Researcher: The target is the RyR domain-containing protein from Adlercreutzia: MLPFSYSCAAFTASEVECLAILEHRRWLRERQHAGWRYGVMKDVATKRSPYLVPWEELPDRAKEWNRSAVRSIPSLLASVNLAVVK

The starting binder is a nanobody, numbered sequentially along its chain: QVQLQESGGGLVQAGGSLRLSCTVSGRSDGINLIGWFRQAAGKGREFVAAMVWQATTAYHTDSVKGRFTISKDSAKNTMYLQMNSLKPEDTAVYYCAHIKVGFDGGEPGLPFNWGQGTQVTVSS

Structure prediction before any mutation:
Amino acid sequence: MLPFSYSCAAFTASEVECLAILEHRRWLRERQHAGWRYGVMKDVATKRSPYLVPWEELPDRAKEWNRSAVRSIPSLLASVNLAVVK
Amino acid sequence: QVQLQESGGGLVQAGGSLRLSCTVSGRSDGINLIGWFRQAAGKGREFVAAMVWQATTAYHTDSVKGRFTISKDSAKNTMYLQMNSLKPEDTAVYYCAHIKVGFDGGEPGLPFNWGQGTQVTVSS
Repeated sequence: MLPFSYSCAAFTASEVECLAILEHRRWLRERQHAGWRYGVMKDVATKRSPYLVPWEELPDRAKEWNRSAVRSIPSLLASVNLAVVK
Repeated sequence: QVQLQESGGGLVQAGGSLRLSCTVSGRSDGINLIGWFRQAAGKGREFVAAMVWQATTAYHTDSVKGRFTISKDSAKNTMYLQMNSLKPEDTAVYYCAHIKVGFDGGEPGLPFNWGQGTQVTVSS
């Protein structure tokens, strides 16, 4: 395991994948708690989503949504410094 | 809820070192982004360093690069800020904070929980 120190802000590809899986699992748990269930088509009125599946069953596009969110964390950190209230 | 407790502040001479600790409990599901901020007298709070708890990635603001190192000990639920080569301009109250990632609501990039703060004073 690499030591925690200042060197690079970018996640490795392995870290992106692990964090993307973690984020999807969080989203699943949150949706299910809010009463959402699997459905072939997204339907807000009946709380159905085709993405309420395990990570392994997600289409590649949906997996990439999670990976992109993880990759955005460094930019988010830059904006935190600007958003902190005096 | 996330609970954060800082310790390790104090008075130190310029060129000296301190290690700050932040005990973190009640971490939420998913990605936990935890960092250090500081506030000098009469100034706003500024970002110092952060890490993703579940990863090895760390981020430091430019003014502390090469001098400060963020790290964690997962067994002790503790995050550290090692501060070396301290300068008088590093004098501030240092806060540990849990930073919202913002993937599914709320205001993204804003810390949503703060510790009580620990004073660091660097004398010449």

Modeller: Every structure and binding outcome here is a computed prediction, not a measurement.

Researcher: Binder L33 rests against target I73 and L77, while G30 only grazes target L22 and R26, and L110 grazes V80. True or false: G30K/L33Q/L110F would boost predicted affinity.

Modeller: False; predicted affinity drops sharply, so the starting design stays. The variant has no reliable pose from which to read contacts. Putting polar glutamine against a hydrophobic patch may hurt, but the three mutations cannot be judged separately.

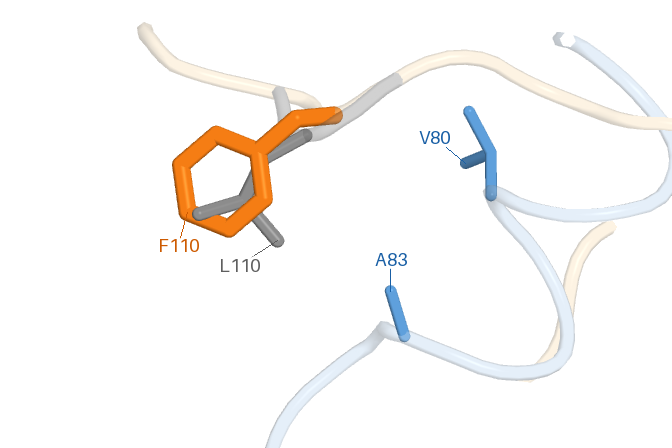
L110F overlaid on the earlier design's pose, with the old side chain gray, the new one orange, and target V80 and A83 blue. Throughout, dashed lines are the polar contacts of just the one model drawn; only those that persist from model to model count as bonds in the text.

Researcher: Binder T56 hydrogen-bonds to target E15 through both backbone and side chain. Does T56D leave predicted binding intact?

Modeller: Yes, it is predicted to be essentially untouched. The backbone bond survives, which may be why losing the other bond and placing a negative charge near E15 is tolerated. With no gain, T56 stays.

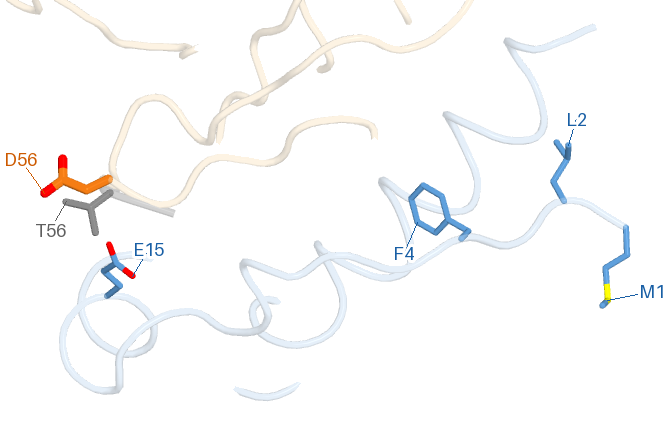
T56D with target M1, L2, F4 and E15.

Researcher: Binder V52 contacts target F11 and L19, while S28 and G102 have no consistent partner. Suppose we introduce S28A/V52I/G102M. What happens in the prediction?

Modeller: Predicted binding increases, making this the best design so far. Binder M102 and K100 now lie against target R26. I52 keeps only F11, A28 remains free, binder F37 loses target V80, and binder D104 nears the like-charged target E23. Covering the hydrocarbon stem of R26 could explain the gain, though no single mutation can take the credit.

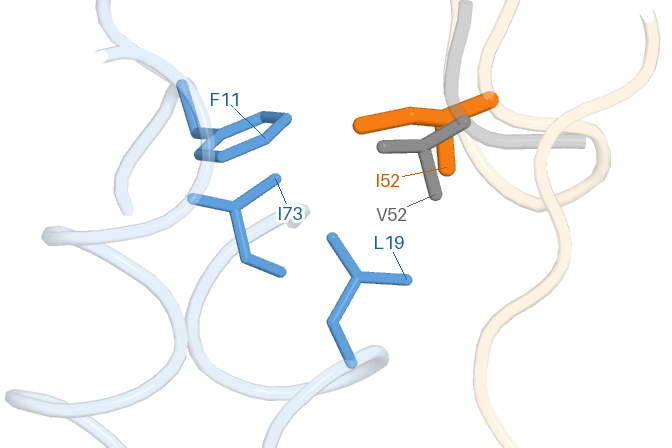
V52I with target F11, L19 and I73.

Researcher: In the binder's CDR1 loop, I31 sits against target helix residues L19 and I73. Does I31T sacrifice predicted binding strength?

Modeller: Yes, predicted strength is lost. T31 keeps I73 but not L19, and binder M102 and F103 also lose contacts. A smaller, polar side chain probably fits this hydrophobic spot poorly.

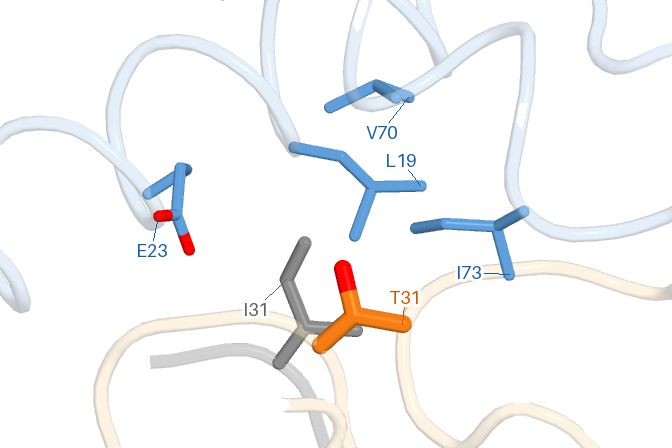
I31T with target L19, E23, V70 and I73.

Researcher: In CDR3, binder F103 contacts target E23, A69, I73 and L76, with a backbone hydrogen bond to E23. Is F103L predicted to bind less well than the best design so far?

Modeller: Yes, less well. Leucine retains E23, A69 and the bond but loses I73 and L76, while binder D104 picks up target W27. Leucine seems too short to cover the surface that the ring spans.

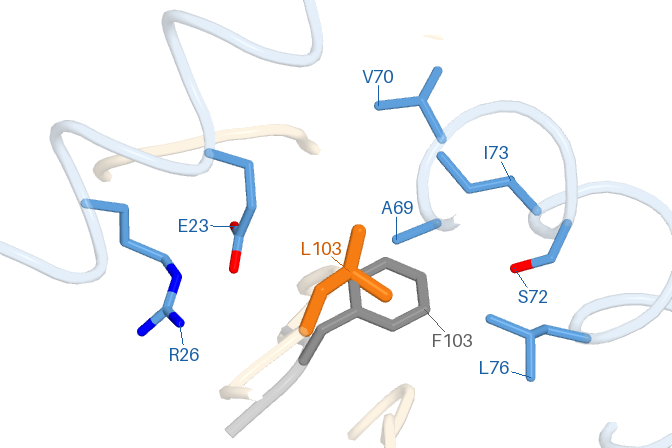
F103L with target E23, A69, I73, L76 and their neighbours.

Researcher: True or false: replacing that same ring through F103I would raise predicted affinity.

Modeller: False; predicted affinity goes down. I103 touches target E23, A69, V70 and I73 but loses L76 and the backbone bond, and binder K100 and M102 leave target R26. Both aliphatic replacements miss L76, suggesting that reach and shape matter beyond hydrophobicity.

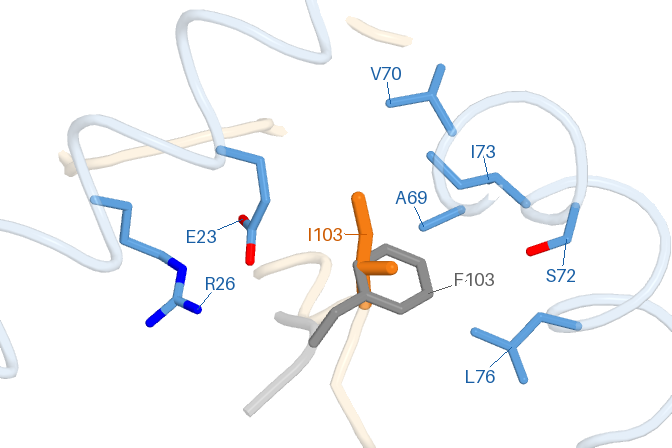
F103I with target E23, A69, V70, I73 and their neighbours.

Researcher: Binder A58, in CDR2, makes no lasting target contact. Does A58L leave modelled binding intact?

Modeller: Yes, modelled binding is about the same, and A58 stays. Leucine just brushes target S7 and C8, probably burying too little surface to matter. A new backbone hydrogen bond between binder R45 and target V85 brings no evident benefit.

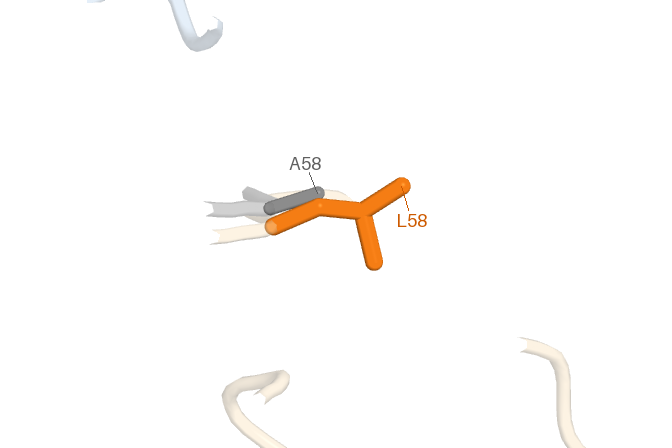
A58L, with no target residue close enough to draw.

Researcher: Back at binder I31, against target L19 and I73, what is expected if we introduce I31M?

Modeller: Expected binding decreases. Methionine keeps both partners and adds target L22, E23 and V70. Binder F37 and T57 gain contacts too, but K100 loses target R26 and F103 loses target L76. The longer chain may disturb CDR3 packing, so touching more residues need not mean fitting better.

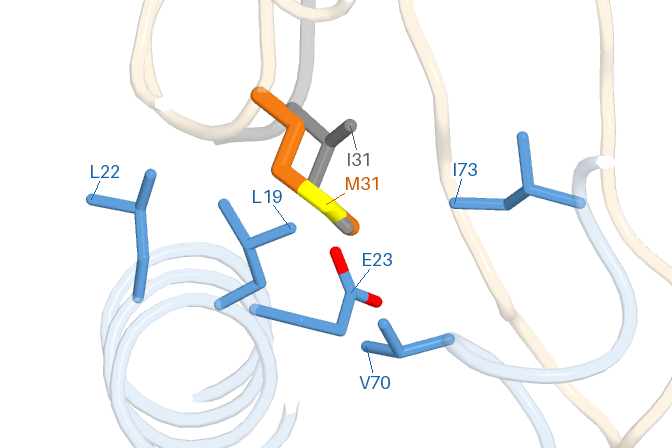
I31M with target L19, L22, E23, V70 and I73.

Researcher: Binder G30, in CDR1, lightly touches target L22 and R26. Does G30D cost predicted binding strength?

Modeller: Yes, a great deal, and the prediction settles on no dependable pose, so contacts cannot explain it. An acid near an arginine looks attractive, but the loop may need glycine's small size or backbone freedom.

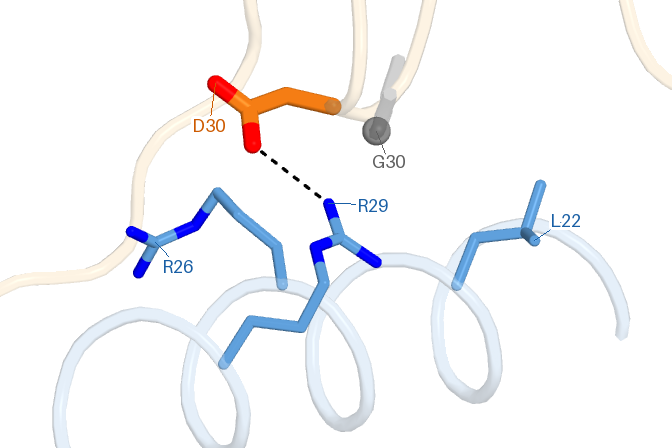
G30D with target L22, R26 and R29.

Researcher: Binder Y59, in CDR2, lies against target Y6, P74 and L77. Is Y59F expected to bind less well than the best design so far?

Modeller: No, about as well, though it is not carried forward. Phenylalanine keeps the same partners, suggesting that the ring matters more than the hydroxyl. Binder I52 gains target L19 and T57 bonds to target E15, while K100 loses target R26.

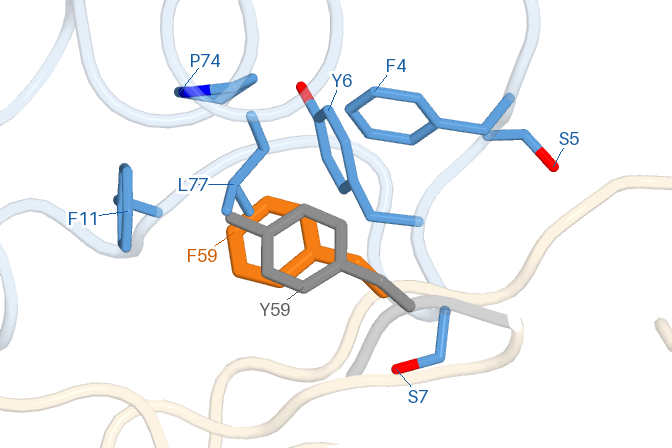
Y59F with target Y6, P74, L77 and their neighbours.

Researcher: Take binder G30 again, skimming target L22 and R26. True or false: G30V would boost computed affinity.

Modeller: False; computed affinity falls. Valine settles against R26, but binder K100 loses its contact with that arginine. Since both an acidic and a hydrophobic replacement fare worse, glycine's compactness or flexibility probably matters here.

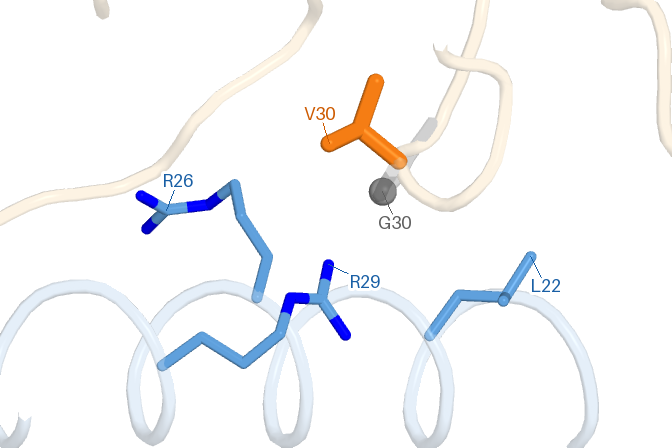
G30V with target L22, R26 and R29.

Researcher: Binder A55 touches target E15, M102 touches target R26, and E107 has no regular partner. Does A55G/M102P/E107N leave predicted binding intact?

Modeller: No, it impairs predicted binding. G55 loses E15, P102 leaves R26 and only grazes target L76, and N107 stays free. Among other changes, binder F103 loses its backbone bond to target E23. Proline may distort CDR3 and glycine may loosen CDR2, but neither effect is isolated.

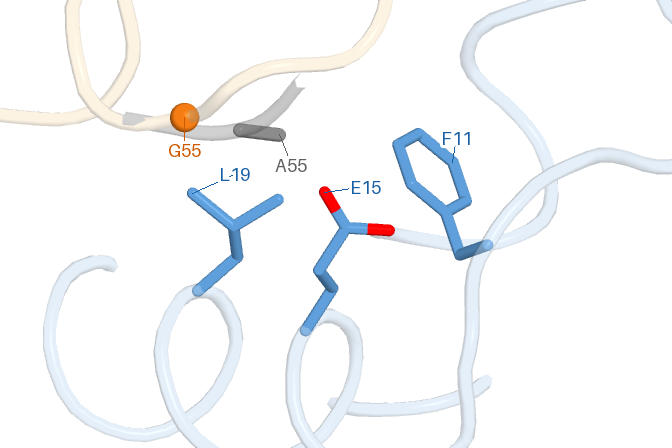
A55G with target F11, E15 and L19.

Researcher: Binder Q54, T57 and K100 contact target L22, F11 and R26, respectively. What happens to modelled binding with Q54V/T57I/K100Q?

Modeller: It decreases steeply. V54 keeps L22, I57 touches F11 and target E15, and Q100 hardly reaches R26. Binder A55 and T56 lose their hold on E15, hydrogen bonds included. Isoleucine may crowd that carboxylate away from its polar partners, although the other mutations could contribute.

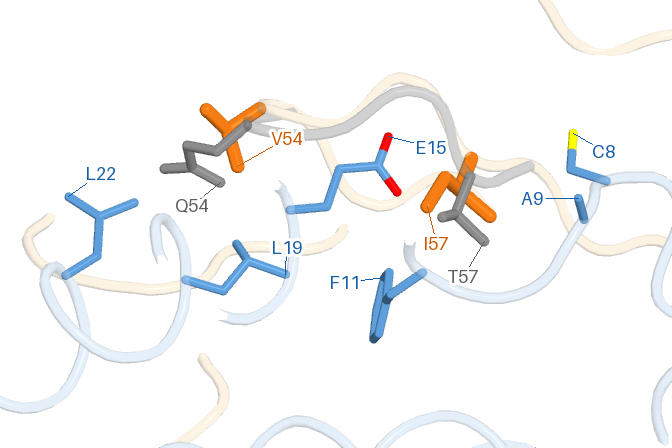
T57I and Q54V with target F11, E15, L19, L22 and their neighbours.

Researcher: Binder A55 sits against the acidic target E15. Does A55R sacrifice predicted strength?

Modeller: Yes, the predicted loss is large. Arginine forms no salt bridge with E15 and lies against target C18 in a shifted pose. Binder T56 loses its bonds to E15, and T57 loses target F11. The site probably lacks room for so long a side chain, however suitable its charge.

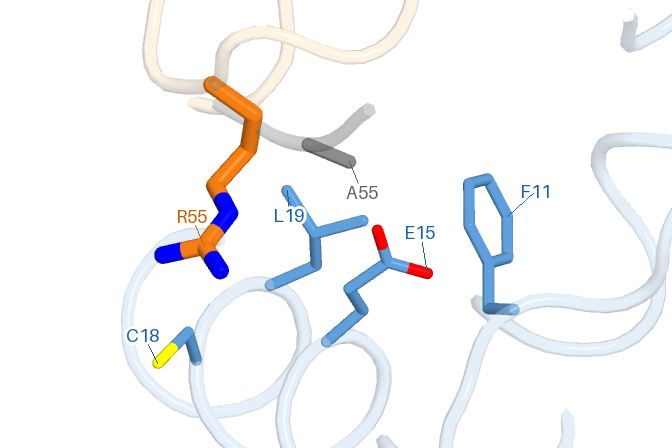
A55R with target F11, E15, C18 and L19.

Researcher: Binder D29, in CDR1, touches target R26 and forms a salt bridge with target R29. Is D29K predicted to bind less well than the best design so far?

Modeller: Yes, less well. The bridge and the R26 contact disappear, and lysine puts a positive charge near R29. Turning attraction into repulsion is the likely cause.

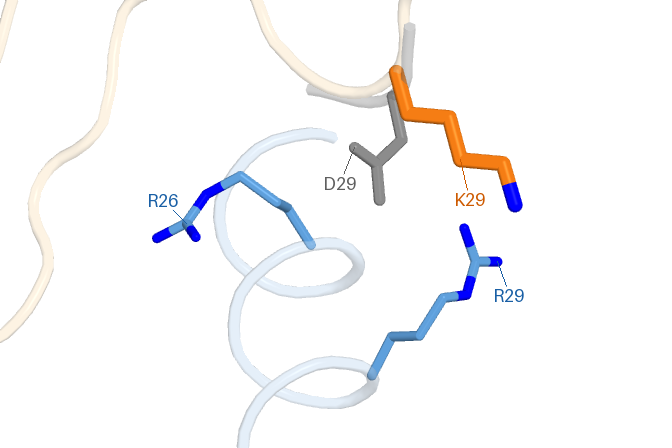
D29K with target R26 and R29.

Researcher: Binder I31 spans target L19 and I73. True or false: I31V would increase predicted affinity.

Modeller: False; predicted affinity falls sharply. Valine keeps only L19. Binder K100 loses target R26, V101 loses I73, and F103 loses its bond to target E23. Together with threonine and methionine, this suggests that isoleucine's particular shape supports CDR3 packing. The contacts do not clearly explain why valine fares worse than threonine.

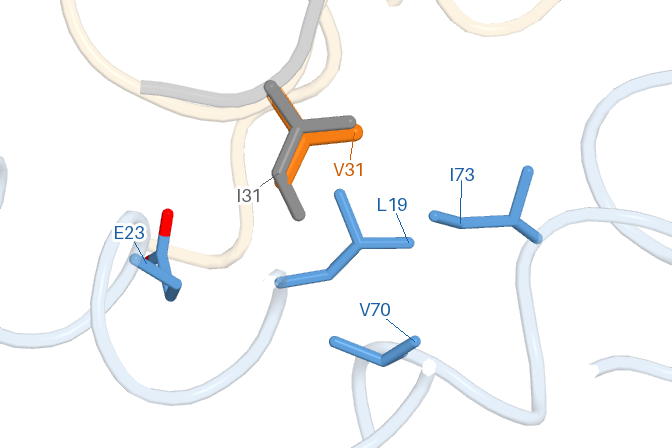
I31V with target L19, E23, V70 and I73.

Researcher: Binder V101, in CDR3, rests on target I73. Does V101I leave predicted binding intact?

Modeller: Yes, and predicted binding improves, so this candidate becomes the best design so far. I101 still contacts I73, while binder F103 loses target L76. The extra carbon may fill hydrophobic space more snugly, though the contacts alone do not account for the gain.

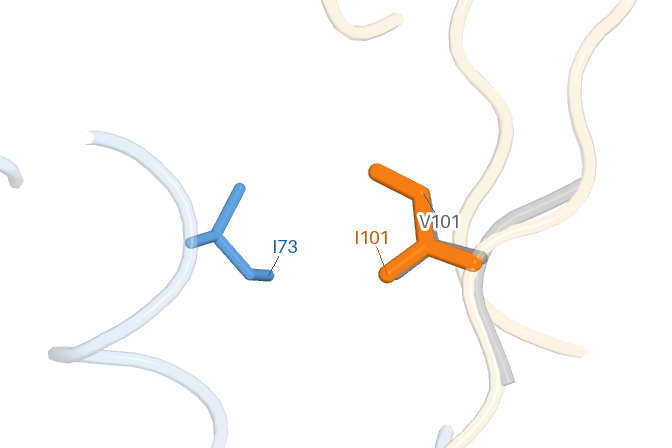
V101I with target I73.

Researcher: Binder G109, also in CDR3, has no stable target contact. Suppose we add G109R. What happens to computed binding?

Modeller: It increases, and G109R joins the best design so far. The reason is unclear, since the new arginine comes near target R26, a like charge. Binder D104 is no longer close to target E23, so relief of that repulsion may contribute.

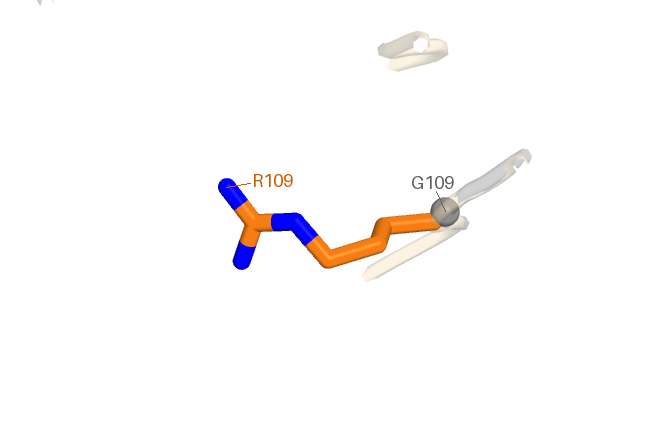
G109R, with no target residue close enough to draw.

Researcher: Binder T57 contacts target F11, Y59 contacts target L77, and D104 grazes target W27. Does T57I/Y59R/D104G sacrifice predicted strength?

Modeller: Yes, predicted strength drops greatly. The pose moves, with I57 against target F11, E15 and L19, R59 only brushing target S7, C8 and P74, and G104 free. Binder K100 and M102 leave target R26, and F103 loses its bond to target E23. Losing the aromatic ring or crowding E15 could be responsible. Both candidates containing T57I fare far worse, but it never appears alone.

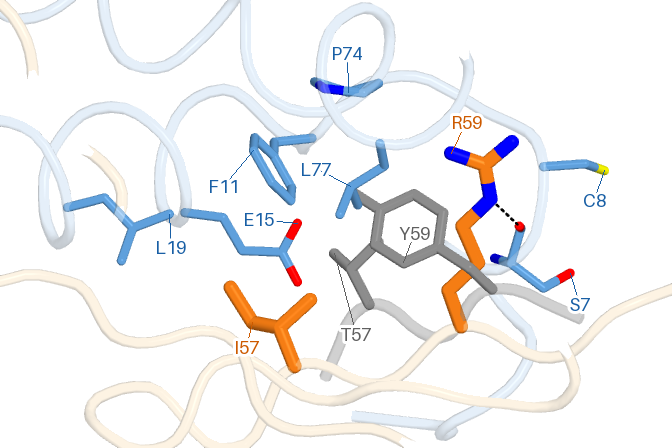
Y59R and T57I with target F11, E15, P74, L77 and their neighbours.

Researcher: Which design is best overall?

Modeller: The one carrying S28A/V52I/V101I/G102M/G109R. It is predicted to bind far better than the start, with moderate confidence in its interface. Its sequence is: QVQLQESGGGLVQAGGSLRLSCTVSGRADGINLIGWFRQAAGKGREFVAAMIWQATTAYHTDSVKGRFTISKDSAKNTMYLQMNSLKPEDTAVYYCAHIKIMFDGGEPRLPFNWGQGTQVTVSS

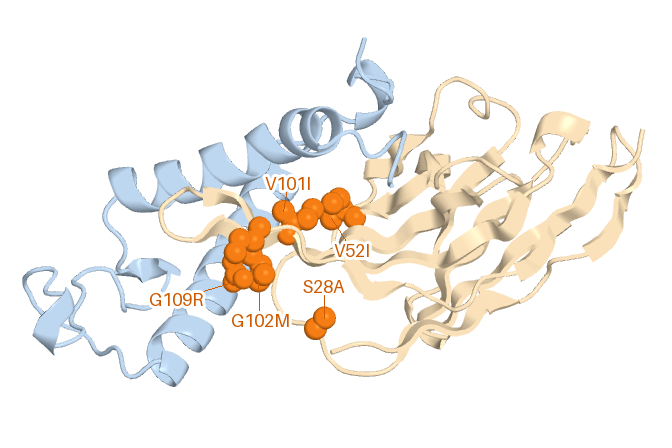
The final complex, with the target pale blue, the binder pale orange, and side chains that differ from the start as orange spheres.

Researcher: What does this target want from a binder?

Modeller: The predictions favor closely fitted hydrophobic side chains on the target's helices: binder I31 against L19 and I73, isoleucine at 101 on I73, and the F103 ring across E23, A69, I73 and L76. At binder position 59, either tyrosine or phenylalanine suits target L77.

Around that core, they favor an acid at binder position 29 for target R29, and K100 and M102 along target R26, though M102 is supported only as a package with A28 and I52. Arginine at 109 is favored without a clear explanation. Near target E15, they favor a small residue at binder position 55 and an intact backbone hydrogen bond from 56.

They disfavor replacing binder G30, reshaping I31, trading F103 for a smaller aliphatic residue, reversing the charge at 29, or putting bulky arginine at 55.